How does a binder grip a patch where greasy and polar side chains sit side by side? This site, on a SnoaL-like domain-containing protein from Alphaproteobacteria, mixes methionine, leucine and isoleucine with asparagines and arginines, so a partner must cover the first group while satisfying the second. Our binder is a nanobody, numbered sequentially along its chain, as is the target. Every structure and outcome here is a model's prediction, plausible but unverified by measurement.

The target: MSTPNSATISAFIHAQVQAWNQRDKKAFLAAYRKIAPGKLTIEYVGRSAPADGWAVLEQMWENTNAIVDIEEVLLSVNGSEAACHNINHMPSRDLKIHTVELYAFDGDDVNVRYFINNN

The starting nanobody, our first incumbent: EVQLVESGGGLVQPGGSLRLSCAASGRTSSIFSMGWFRQAPGKGRELVASIMVVYGIPYYPDSVEGRFTISRDNAKRMVYLQMNSLRAEDTAVYYCAAATRGDAEESYDYWGQGTQVTVSS

Computed backbone of the complex, before any changes:
Amino acid sequence: MSTPNSATISAFIHAQVQAWNQRDKKAFLAAYRKIAPGKLTIEYVGRSAPADGWAVLEQMWENTNAIVDIEEVLLSVNGSEAACHNINHMPSRDLKIHTVELYAFDGDDVNVRYFINNN
Amino acid sequence: EVQLVESGGGLVQPGGSLRLSCAASGRTSSIFSMGWFRQAPGKGRELVASIMVVYGIPYYPDSVEGRFTISRDNAKRMVYLQMNSLRAEDTAVYYCAAATRGDAEESYDYWGQGTQVTVSS
């Protein structure tokens, strides 16, 4: 499978956020399965080592899906890479947590790096 | 499975300070929040501080009124409770606990064995 084009990358980013906000775990994971049929790697930069992205997505869902809504602020897609700024809203705590998320697409493989702004 | 081991309890004079430590091991990547709870004899267990591990955001109930600080080590496997201006009513067994699904008090499923803190003249 070839590296996805910018339209496919953009559609993936929006679809996985939509699925998250709709509490649709199947659609959320399916969006990732479609874009990353090979290896998925996810890292919380400065907080974790790169790890099996499927295990990370499961933990992310279990930990926070019920209490977090995601607002897309900015998406930039250039070639085989995407950078986005999201706000994770946690209404139960009256918190807004800003993230910058870097996606690298290489054929069937996807690498995701999350930068969490807690300043 | 997550294992939690507390340390740093002891006897301290009123107005004194004490630092509790909690070492986490096992499946620590599943932990969303770590907290410190305390239980005095004949009383229920109460939260005194928590921290959302990935986000690094602390929470404190009003009962500790700025006297306690929760923090974590750069190693991300240690959580600390700095307790200042200790009072007799702070005497309790202090437990480290971990939650994997949100950070509501009922979500804490993993508990240490506890460490005694006694504030007495």
């Amino acid at each position: 499978m070839s590296t996805p084009n910018s339209a496919t990358i953009s559609a993936f980013i929006h679809a996985q956020v939509q699925a998250w906000n709709q509490r649709d775990k199947k659609a959320f994971l399916a969006a990732y399965r479609k874009i990353a049929p090979g290896k998925l790697t996810i890292e919380y930069v400065g907080r974790s080592a790169p790890a099996d992205g499927w295990a990370v997505l499961e933990q992310m869902w279990e930990n926070t899906n019920a209490i977090v809504d995601i607002e897309e602020v900015l998406l930039s897609v250039n070639g085989s890479e995407a950078a986005c700024h999201n706000i994770n809203h946690m209404p139960s705590r009256d918190l807004k947590i800003h993230t910058v998320e870097l996606y690298a697409f290489d054929g069937d493989d996807v690498n995701v790096r999350y930068f969490i702004n807690n300043n | 499975e997550v294992q939690l081991v507390e340390s740093g309890g002891g006897l301290v004079q009123p107005g004194g300070s004490l630092r509790l430590s909690c070492a986490a091991s096992g499946r620590t990547s599943s932990i969303f929040s770590m907290g410190w709870f305390r239980q005095a004899p004949g009383k229920g267990r109460e939260l005194v501080a928590s921290i959302m591990v990935v986000y690094g955001i602390p929470y404190y109930p009003d009962s500790v009124e700025g006297r306690f600080t929760i923090s974590r080590d750069n190693a991300k496997r240690m959580v600390y409770l700095q307790m200042n201006s200790l009072r007799a009513e702070d005497t309790a067994v202090y437990y480290c606990a971990a939650a994997t699904r949100g950070d509501a008090e009922e979500s804490y499923d993993y508990w240490g064995q506890g460490t005694q803190v006694t504030v007495s003249s």

Binder Y55, in CDR2, lies against target M90, I97 and I116 and hydrogen-bonds through its backbone to N118, while G102, in CDR3, pairs backbone to backbone with target N63. Is swapping both, Y55M with G102V, bad news for predicted binding? Yes, it suffers badly. The model cannot place this variant reliably. Losing the ring or crowding the glycine's position could each be responsible.

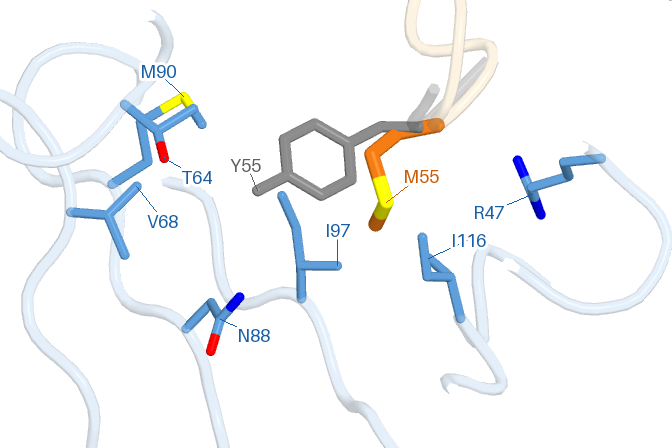
Y55M on the earlier pose near target M90, I97 and I116, with the old side chain gray, the new one orange and target residues blue. In every panel, a dashed line is a polar contact in that particular model; the text counts only contacts that most of the models share.

Binder F32, in CDR1, rests on target N63, T64 and I67, and I57, in CDR2, on target L95 and I97. Is the F32L, I57M variant predicted to bind less well than the incumbent? Yes, much less well. No dependable pose emerges. Both swaps stay hydrophobic, so shape may matter, though we cannot divide the blame.

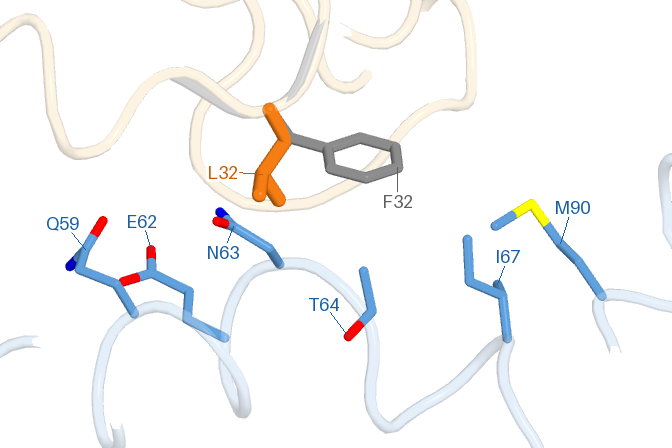
F32L on the earlier pose, near target N63, T64 and I67.

Binder D103, in CDR3, forms a salt bridge with target R93. Where does D103E stand in predicted binding? Behind the incumbent, with its placement uncertain. The charge is preserved, so the extra reach may fit poorly in this version of the loop.

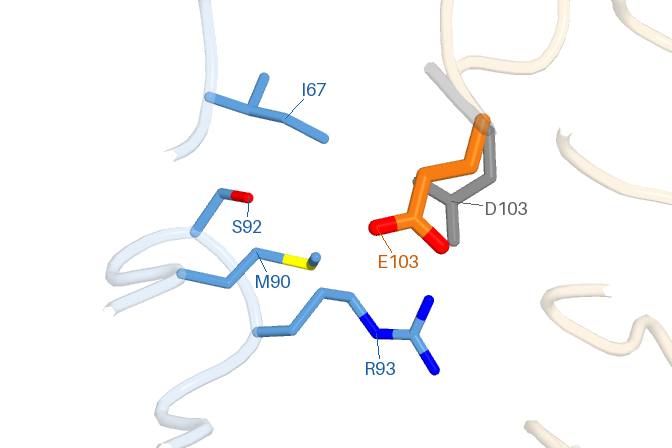
D103E on the earlier pose, near target S92 and R93.

Binder R101, also in CDR3, leans on target E62. What is the verdict on R101L? Neutral: predicted binding is about the same, and the incumbent stays. The nanobody docks differently, with the leucine grazing target N118 and N119, so the tie says little about arginine's worth in the original pose.

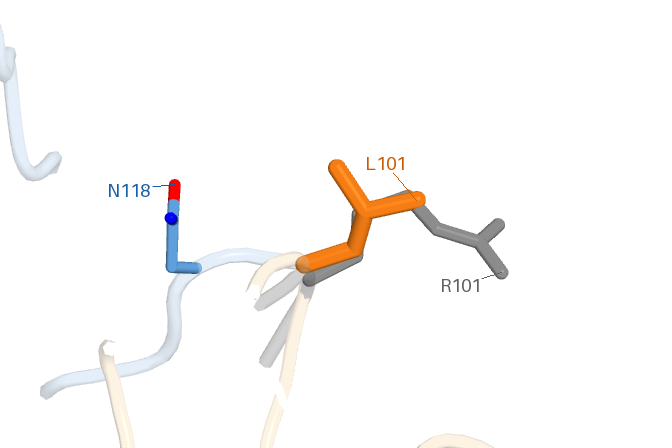
R101L beside target N118, with the old binder laid onto the new pose.

Back to binder Y55, on target M90, I97 and I116. Does Y55Q spell trouble for predicted binding? No, it makes little difference, and is not kept. The pose shifts, however: glutamine rests on target T64 and bonds through its backbone to N63. It apparently finds another arrangement without doing tyrosine's job.

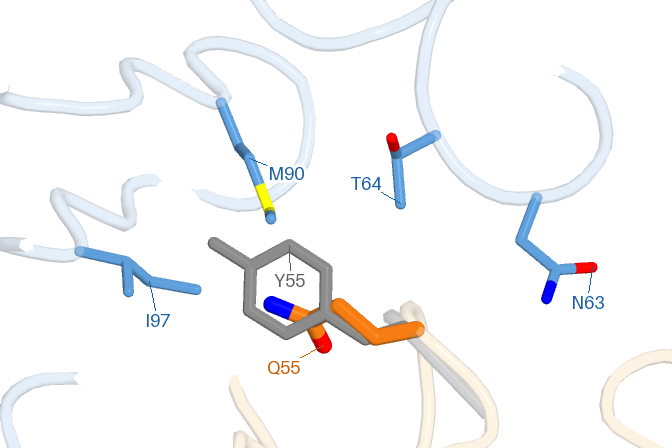
Y55Q near target N63 and T64, with the old binder laid onto the new pose.

I57V trims a carbon from the binder side chain touching target L95 and I97. Should we expect weaker binding than the incumbent's? Yes, far weaker. The model settles on no trustworthy pose. With the rest of the binder as it now stands, that extra bit of hydrophobic contact may be needed.

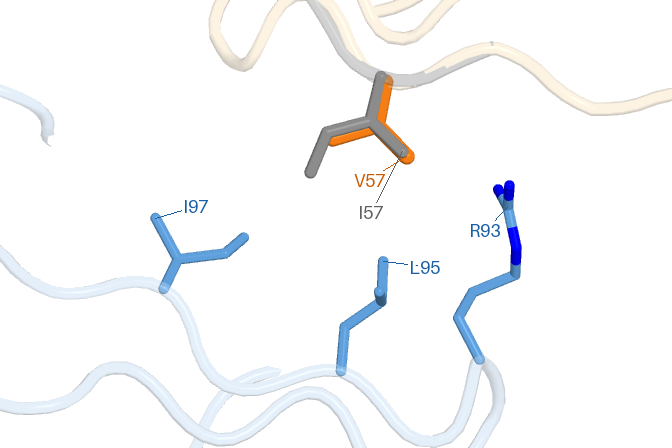
I57V on the earlier pose, near target L95 and I97.

In CDR1, the backbone of binder S30 bonds to target N63, and F32 covers target N63, T64 and I67. Where does the S30I, F32Y variant fall? Behind the incumbent in predicted binding, with no clear docking. Added bulk or a poorly placed hydroxyl might explain it, but the swaps are not separated.

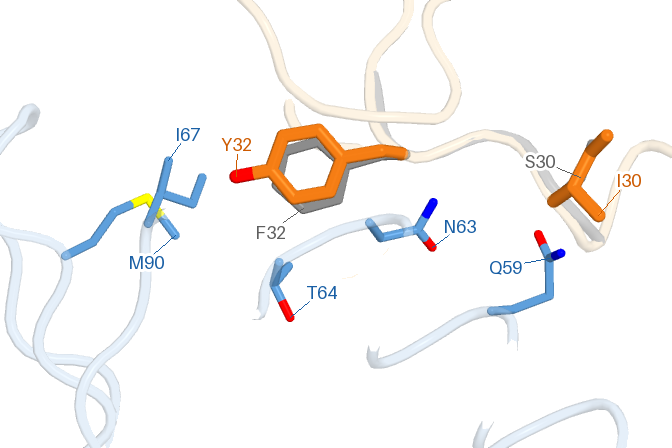
F32Y and S30I on the earlier pose, near target N63, T64 and I67.

Binder I57 meets target L95 and I97, and D103 pairs with target R93. How does the model judge I57Q with D103W? Very unfavourably, with much weaker predicted binding and no reliable pose. One swap puts a polar group against grease and the other removes a charge partner, so either could hurt.

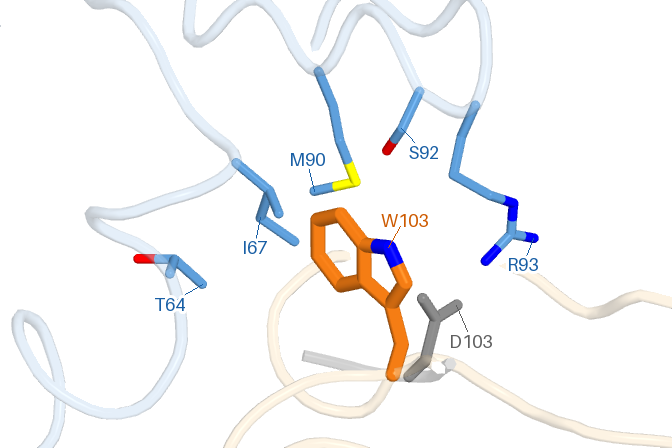
D103W on the earlier pose, near target I67, M90 and R93.

Y55V puts a short, branched side chain where the binder's ring spans target M90, I97 and I116. Is that bad news? Yes, predicted binding drops sharply. The variant cannot be placed with confidence, perhaps because valine is too short to cover that surface.

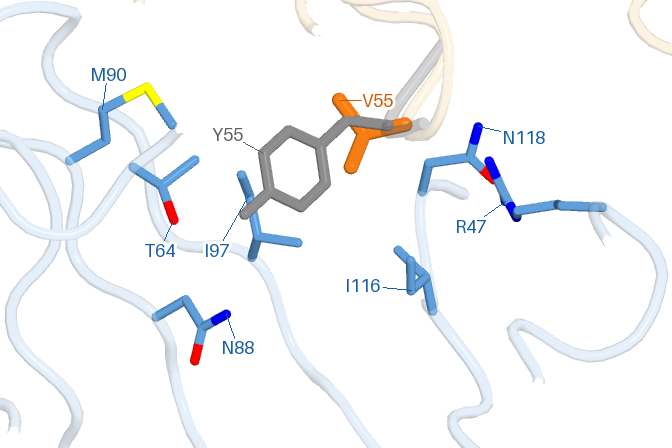
Y55V on the earlier pose, near target M90, I97 and I116.

Binder P58, in CDR2, only brushes target R93. Does P58T bind less well in the model? No, it binds better and becomes the incumbent. Threonine makes no lasting contact itself, but binder M52 now meets target R93 while Y59 loses its packing there. The benefit looks indirect: removing proline's constraint may let the loop settle differently.

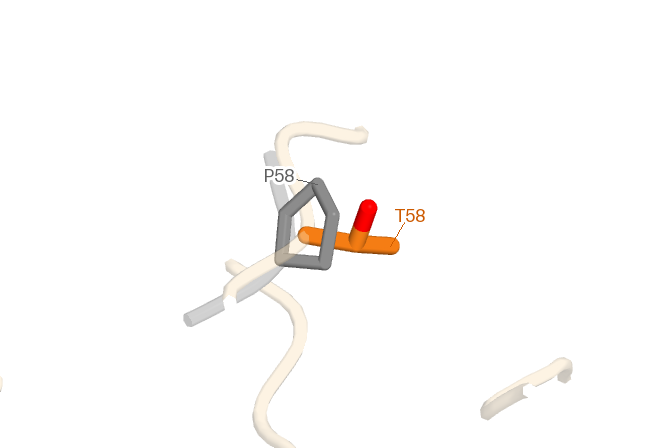
P58T, with no target residue close enough to be drawn.

Binder F32 still sits on target N63, T64 and I67. Where does F32L, without a partner swap, stand against the new incumbent? Level in predicted binding, so phenylalanine stays. The pose changes, taking leucine to target I97 and N118. The ring may therefore help specify the original docking.

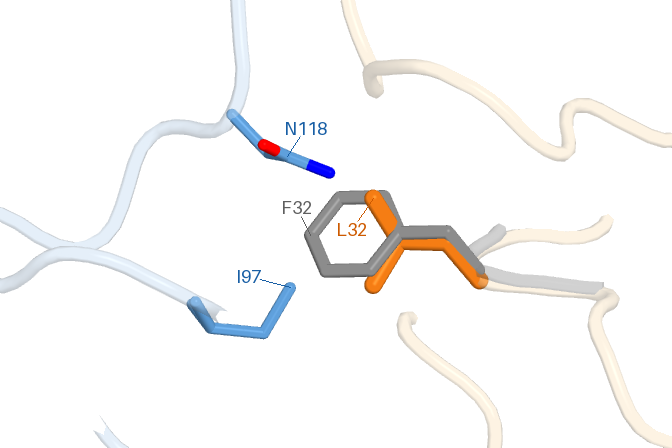
F32L near target I97 and N118, with the old binder laid onto the new pose.

In the incumbent, binder Y55 packs against target M90, I97 and I116, bonds through its backbone to R47 and N118, and also hydrogen-bonds to N88. What is the verdict on Y55F? Strongly unfavourable for predicted binding, and no convincing pose remains. Only the hydroxyl is gone, which suggests that this docking needs the bond to target N88 as well as the ring.

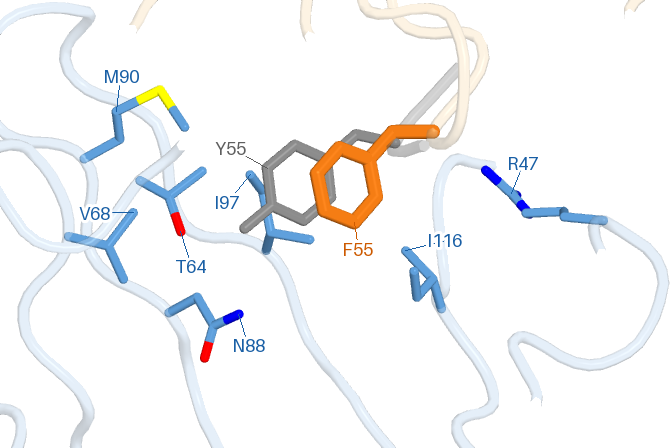
Y55F on the earlier pose, near target N88, M90 and I97.

Binder Y59, in CDR2, now just skims target R93, and T100, in CDR3, bonds through its backbone to target N63. Do Y59H and T100Q together harm predicted binding? No, it holds about steady, and neither is kept. Both contacts persist, probably because a glancing touch and a backbone bond ask little of a side chain.

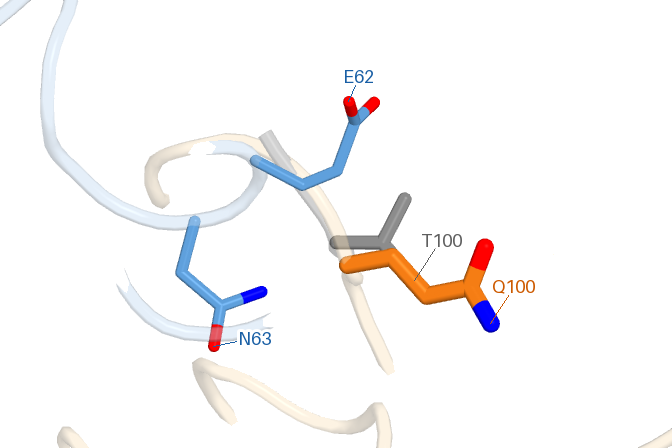
T100Q beside target E62 and N63.

In CDR3, binder A99 has no steady partner, while D103 bridges to target R93. Is the A99E, D103E variant expected to bind less well than the incumbent? No, better, and both swaps carry forward. E99 takes over the salt bridge to target R93, and E103 bonds to that arginine through its backbone. Elsewhere, binder F32 gains target M90, M52 gains L95, and framework N74 bonds to the backbone of target R47. Binder Y55 lets go of target I116, and R101 of E62. D103E alone did worse earlier, so E99 may compensate, but P58T is also present now and no variant isolates A99E.

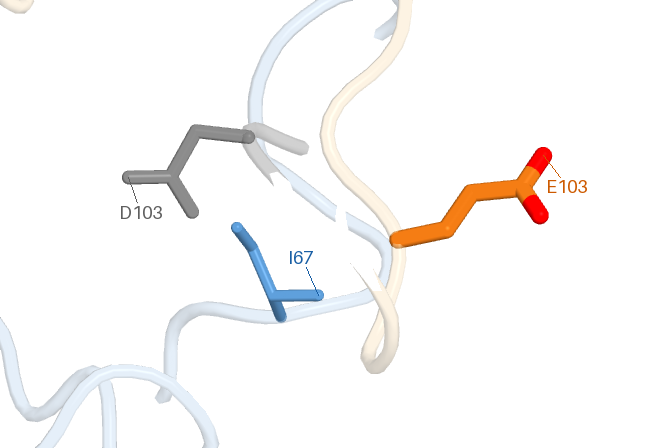
D103E near target I67, with the old binder laid onto the new pose.

The backbones of binder S30 and E103 bond to target N63 and R93, respectively. Where does S30Y with E103V land? Behind the incumbent in predicted binding. The nanobody docks differently, with tyrosine lacking a steady partner and valine just reaching target N118 and N119. Even backbone bonds may depend on side chains that let a loop sit properly, though either swap could be the cause.

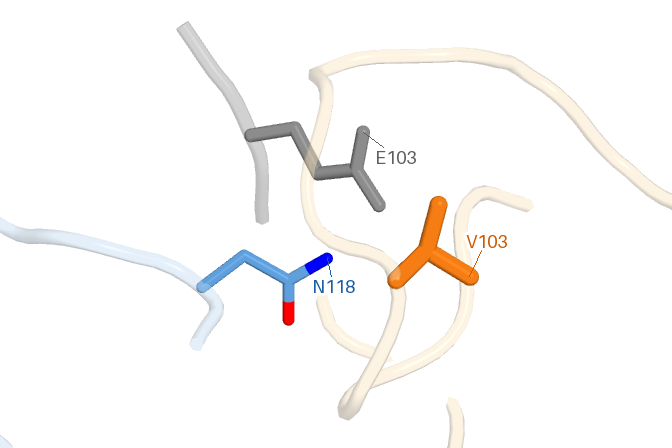
E103V near target N118, with the old binder laid onto the new pose.

Binder I57 touches target L95 and I97, while A104, in CDR3, lightly meets target I67, S92 and R93. What is the verdict on I57V with A104E? Favourable: predicted binding improves, and this variant takes over. Valine keeps only target L95, E104 still makes the same faint contacts, and binder Y55 gains packing against target N88. Extra negative charge near target R93 might help, but the contacts do not clearly explain the gain. Since I57V alone did far worse in the starting design, its effect seems to depend on its company.

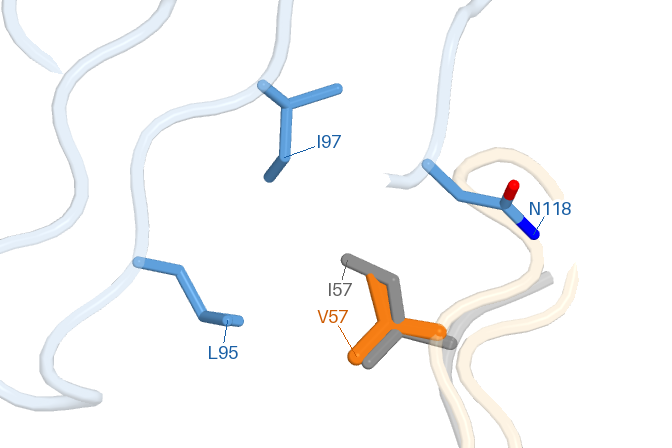
I57V near target L95, I97 and N118.

That variant is the best overall, carrying I57V, P58T, A99E, D103E and A104E. It is predicted to bind far better than the start, with moderate confidence in the modelled interface.

Its sequence: EVQLVESGGGLVQPGGSLRLSCAASGRTSSIFSMGWFRQAPGKGRELVASIMVVYGVTYYPDSVEGRFTISRDNAKRMVYLQMNSLRAEDTAVYYCAAETRGEEEESYDYWGQGTQVTVSS

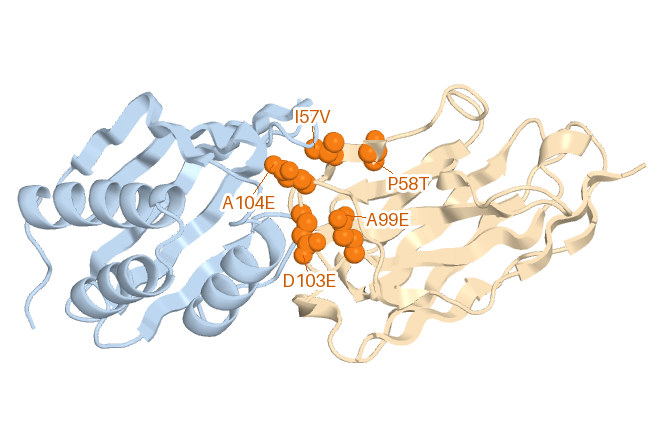
The whole final complex, with the target pale blue, the binder pale orange and the side chains that differ from the start as orange spheres.

So what does this target want? The predictions favour tyrosine at binder position 55, with its ring on target M90 and I97 and its hydroxyl available to N88. They favour phenylalanine at 32 against target N63, T64, I67 and M90, and hydrophobic side chains at 52 and 57 over target L95, with threonine over proline at 58. Target R93 is met by an acidic CDR3, with binder E99 and E106 forming salt bridges and E103 adding a backbone bond. The backbones of binder S30, T100 and G102 hold target N63, while those of V54 and Y55 hold target R47.

The predictions discourage stripping the hydroxyl or ring from binder Y55 and, less certainly because those swaps came in pairs, adding bulk at 30 or 102 or putting hydrophobic residues at 103. Be wary of a tie that comes with a different pose, and judge even a conservative swap in the design that will carry it.